# Nanobody mutations against ribonuclease VapC

The target is ribonuclease VapC from Nocardioides.

Target sequence: MYTAYVDSSLLVKVMLEEVESAAVREWVSGNIVLVSSRLLEAEMRRVAARSGIPQADASEALSYVNLVDVPPSAYFGAGIHPDPDLRTLDALHVTVATMIGVDAIATYDVKMAATANAVGLAVITPS

Starting nanobody, numbered sequentially along the chain: EVQLVESGGGVVQPGGSLRLSCVASRITISNRKMAWYRQTPGNQRDWLATILSSGLALYADSVKGRFTVSRDNAKNTVYLQMNSLRPEDTALYYCRDLDDKYWGQGTLVTVSS

All structures and binding effects here are predictions from evaluating modelled interfaces, not measurements.

## Design 1: N31S

What happens when the binder's Asn31, in CDR1, becomes serine?

Prediction: The design scores level with the starting nanobody, which remains the running best. Neither side chain keeps a contact with the target, so this polar swap probably has little to change.

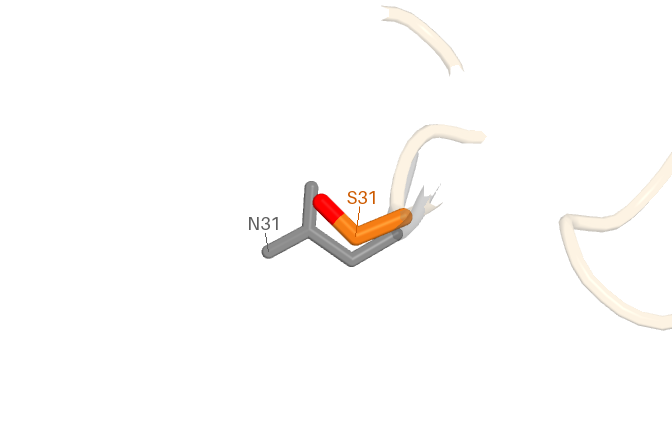
N31S, with no target residue near enough to show; close-ups use gray for the old side chain, orange for the new and blue for the target. Here and below, any dashes link polar atoms that lie close in one sampled model; the text counts only contacts that most of the models share.

## Design 2: L52F

How does phenylalanine compare with the binder's Leu52, in CDR2?

Prediction: It scores far below the running best. Leucine rests against the target's Met99, while the variant has no reliably modelled binding position. Both residues are hydrophobic, so shape may be what matters.

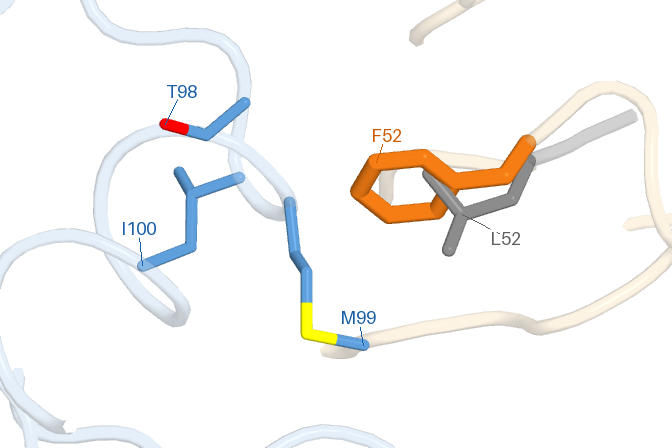
L52F beside target Thr98, Met99 and Ile100.

## Design 3: L58Y

What does tyrosine do in place of the binder's Leu58, in CDR2?

Prediction: The design scores far below the running best. Leucine fits against a nonpolar patch formed by target Val68, Pro71 and Met99. No dependable complex emerges with tyrosine, whose rigid ring may not match that surface.

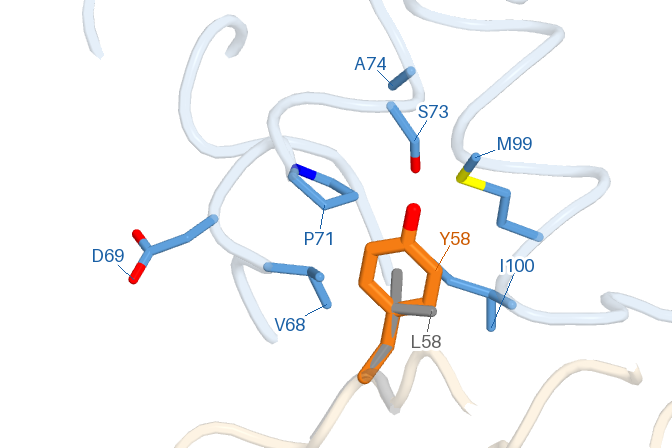
L58Y overlaid on the earlier pose, near target Val68, Pro71, Met99 and Ile100.

## Design 4: L58V

How does valine fare at the same binder position?

Prediction: This too scores far below the running best, and its placement on the target is uncertain. Valine is shorter and branches nearer the backbone, so it may be unable to span the patch leucine covers.

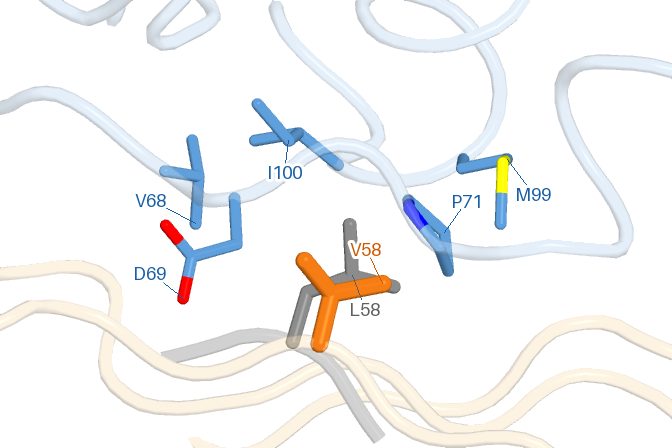
L58V near target Val68, Pro71, Met99 and Ile100.

## Design 5: T50L

What follows when the binder's Thr50, in CDR2, becomes leucine?

Prediction: The design scores far below the running best. Threonine lies against target Ile100 and hydrogen-bonds to its backbone. Leucine is larger and has no hydroxyl, which may explain why the variant cannot be placed reliably.

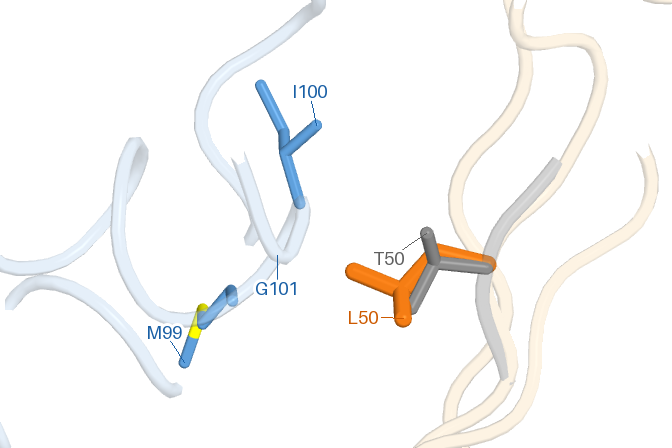
T50L overlaid on the earlier pose, near target Met99, Ile100 and Gly101.

## Design 6: L58F

How does phenylalanine compare with the binder's Leu58?

Prediction: It scores far below the running best, with no trustworthy binding arrangement. Tyrosine's hydroxyl therefore seems an unlikely sole cause of the earlier loss. Together, the substitutions suggest that the patch around target Val68, Pro71 and Met99 suits leucine's particular shape.

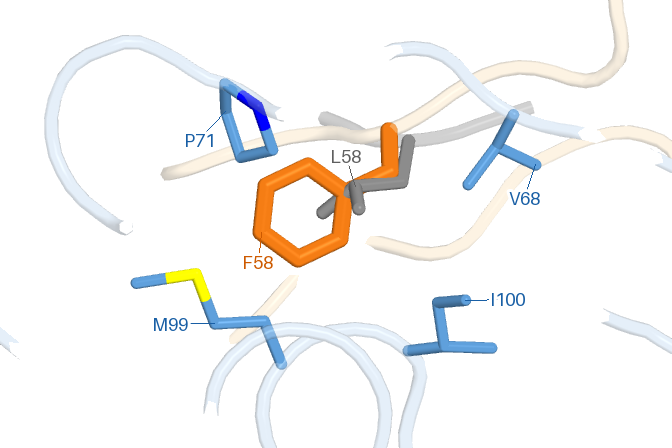
L58F beside target Val68, Pro71, Met99 and Ile100.

## Design 7: K33L

What is the effect of changing the binder's Lys33, in CDR1, to leucine?

Prediction: The variant scores far below the running best. Lysine hydrogen-bonds to the backbone of target Thr98, and without it the modelled docking becomes unreliable. Leucine may lack the reach and polar tip this spot needs.

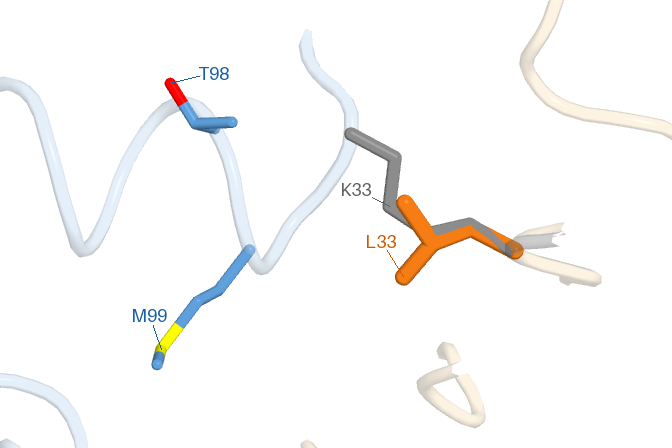
K33L overlaid on the earlier pose, near target Thr98 and Met99.

## Design 8: L52V

What happens with valine in place of the binder's Leu52?

Prediction: The design scores far below the running best and yields no convincing complex. Since both a smaller and a larger hydrophobic residue lose ground, leucine's fit against target Met99 appears quite specific.

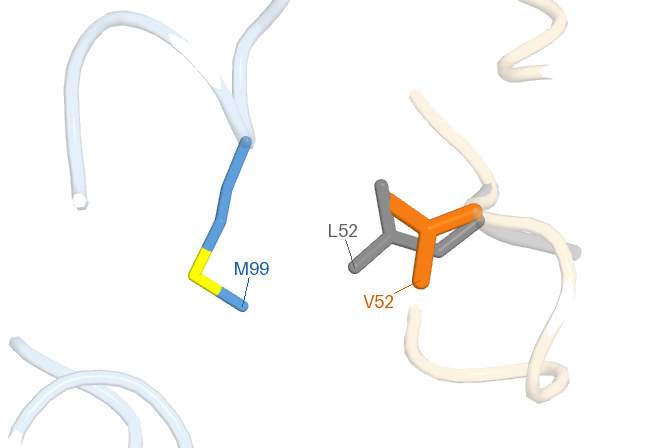
L52V beside target Met99.

## Design 9: K101Q

How does glutamine compare with the binder's Lys101, in CDR3?

Prediction: It scores below the running best, still the starting nanobody. Lysine grazes target Val102 and Asp103, and glutamine only brushes Asp103. Removing a positive charge near that aspartate plausibly costs some attraction.

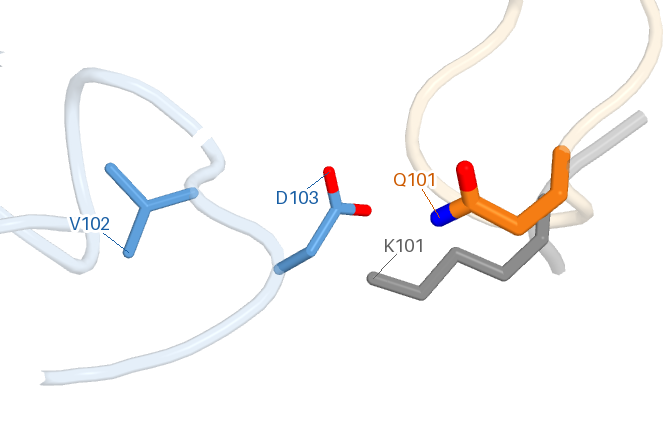
K101Q near target Val102 and Asp103.

## Design 10: L98N

What does asparagine do in place of the binder's Leu98, in CDR3?

Prediction: The design scores far above the running best and replaces it, so L98N is carried forward. Leucine only skims target Ile100 and Gly101. Asparagine hydrogen-bonds to the Ile100 backbone and settles against Gly101. Here a target helix gives way to a loop, and the exposed backbone probably suits an amide better than a hydrocarbon.

Other contacts shift too. Binder Lys33 trades its hydrogen bond to target Thr98 for contact with Met99, and binder Asp61 gains a backbone-to-backbone hydrogen bond with target Leu67. Binder Arg45 moves from target Tyr2 to Met1, while binder Gln44 leaves target Asn31.

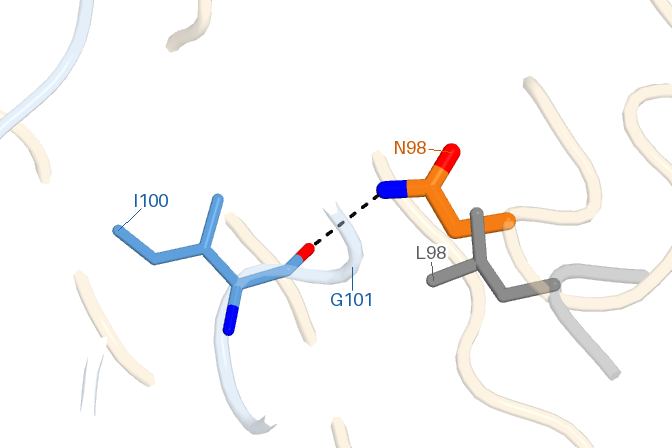
L98N beside target Ile100 and Gly101.

## Design 11: A57I

What follows when the binder's Ala57, in CDR2, becomes isoleucine?

Prediction: The variant scores above the running best and takes over, carrying L98N/A57I forward. Neither residue has a lasting target contact, so contacts do not explain the gain. Isoleucine favors extended backbones and might steady the segment holding binder Leu58.

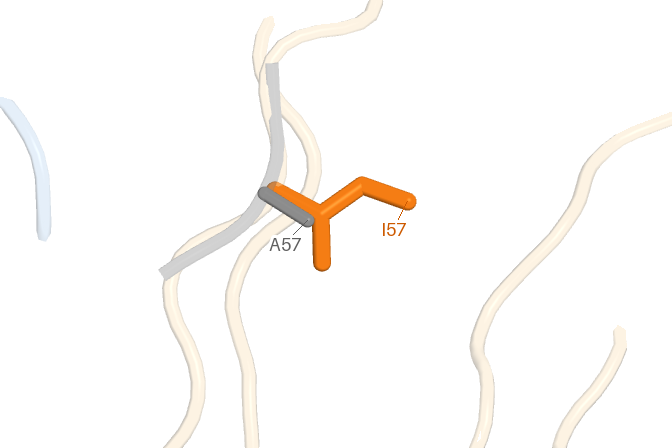
A57I, with no target residue close enough to draw.

## Design 12: L56I

How does isoleucine fare in place of the binder's Leu56, in CDR2?

Prediction: It scores about even with the running best and is not kept. Leucine leans on target Pro71, whereas isoleucine makes only glancing contact with Ser73 and Met99. This suggests the Pro71 contact from this position is dispensable.

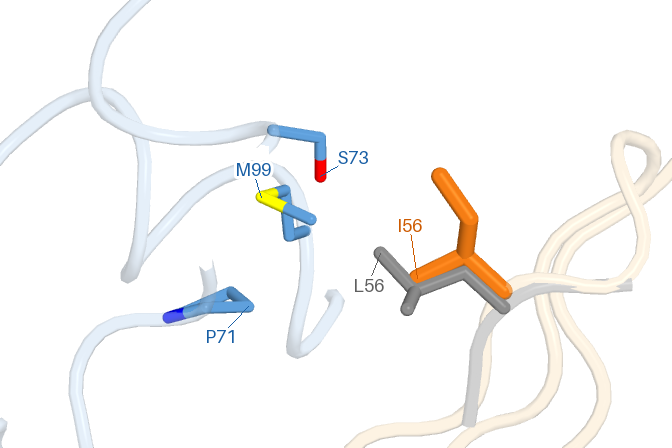
L56I near target Pro71, Ser73 and Met99.

## Design 13: T50W

What happens when the binder's Thr50 becomes tryptophan?

Prediction: The design scores far below the running best. Tryptophan lies against target Val35, Val68 and Ile100, but the hydrogen bond to the Ile100 backbone disappears. Binder Trp47 loses target Val35 and Ile100, and binder Leu58 loses target Met99.

The ring seems to displace its neighbors. New contacts from binder Lys33, Arg45 and Trp47 to target Thr98, Val33 and Asn66, respectively, evidently do not compensate.

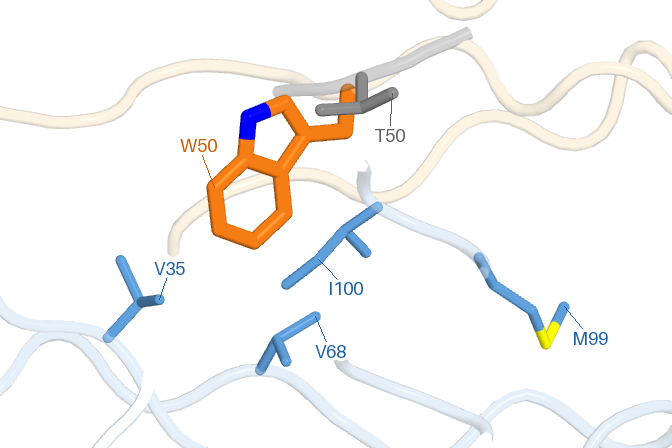
T50W among target Val35, Val68, Met99 and Ile100.

## Design 14: R32N

How does asparagine compare with the binder's Arg32, in CDR1?

Prediction: The design scores on a par with the running best, which stays in place. Neither side chain engages the target consistently. Binder Trp103 gains a hydrogen bond to the backbone of target Met1, without a clear overall benefit.

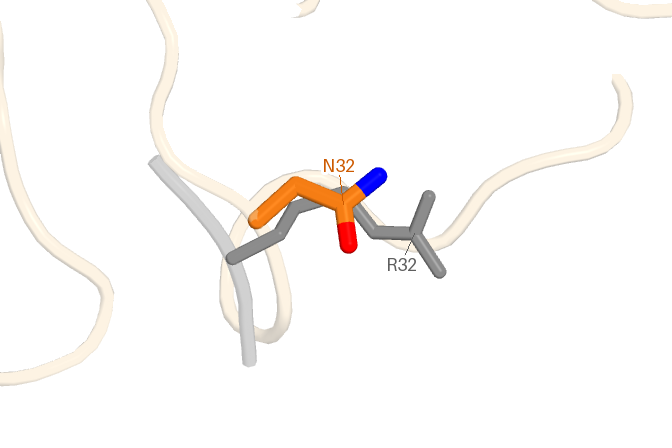
R32N, with no target residue within drawing range.

## Design 15: T50R

What does arginine do in place of the binder's Thr50?

Prediction: It scores far below the running best, leaving the binding position in doubt. Arginine can donate hydrogen bonds, but like leucine and tryptophan it is larger than threonine. The space beside target Ile100 appears to call for a compact polar residue.

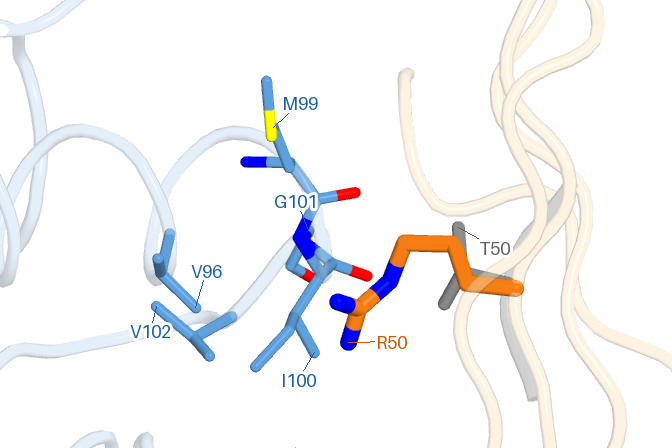
T50R overlaid on the earlier pose, near target Val96, Met99, Ile100, Gly101 and Val102.

## Design 16: K33L

How does leucine fare at binder position 33 with L98N/A57I present?

Prediction: The design scores below the running best, a smaller drop than in the starting nanobody. Lysine now lies along target Met99, while leucine only grazes Thr98, Met99 and Gly101. Lysine is preferred even without its earlier hydrogen bond, so its length may matter in both settings.

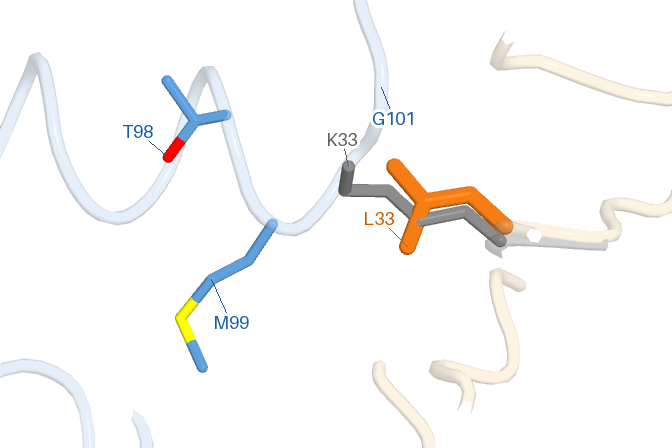
K33L near target Thr98, Met99 and Gly101.

## Design 17: S54D

What is the effect of changing the binder's Ser54, in CDR2, to aspartate?

Prediction: The variant scores above the running best, and S54D is kept. Neither residue holds a contact with the target, so the cause is unclear. Binder Arg45 gains a hydrogen bond to target Asn31, but any link to the mutation is indirect.

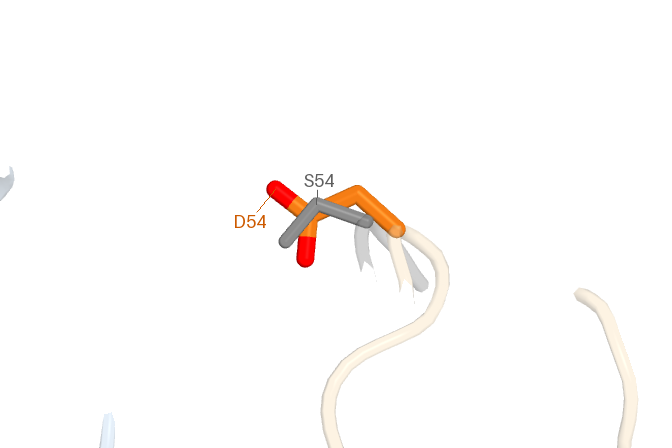
S54D, with no target residue near enough to appear.

## The final design

The overall best is L98N/A57I/S54D. It scores far above the starting nanobody, and its interface is predicted with confidence.

Final sequence: EVQLVESGGGVVQPGGSLRLSCVASRITISNRKMAWYRQTPGNQRDWLATILSDGLILYADSVKGRFTVSRDNAKNTVYLQMNSLRPEDTALYYCRDNDDKYWGQGTLVTVSS

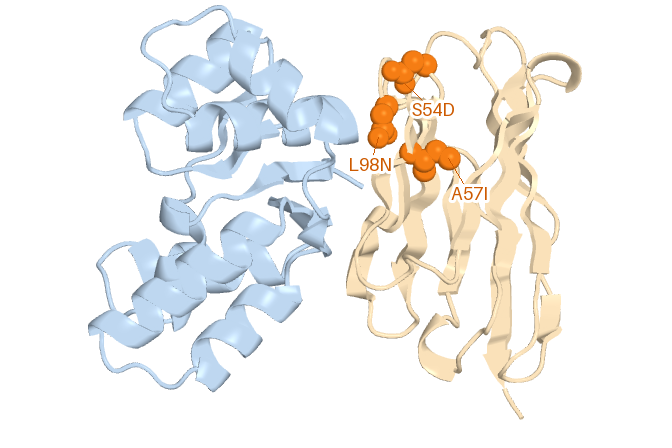
The whole final complex, with the target pale blue, the binder pale orange and the side chains that differ from the start as orange spheres.

## What this target wants from a binder

The predictions favor closely fitted hydrophobic side chains on the target's nonpolar surface: binder Leu52 against Met99, and binder Leu58 against Val68, Pro71 and Met99. The long binder Lys33 also lies along Met99. Binder Trp47 covers target Val35, Val68 and Ile100, though it was never varied.

At the backbone of target Ile100, they favor compact hydrogen-bonding residues, namely binder Thr50 and Asn98.

Complementary charges complete the modelled interface. Binder Arg96 and Lys101 form salt bridges with target Asp103, binder Lys64 with target Asp69, and binder Asp61 with target Arg38, although Asp61 also sits near the like-charged Asp69. Of these binder residues, only Lys101 was tested.

Binder Ile57 and Asp54 are favored for reasons the contacts leave open, while positions 31, 32 and 56 tolerate the swaps tried. The predictions argue against aromatic residues or valine at binder positions 52 and 58, bulkier residues at 50, leucine at 33 or 98, and removing the positive charge at 101.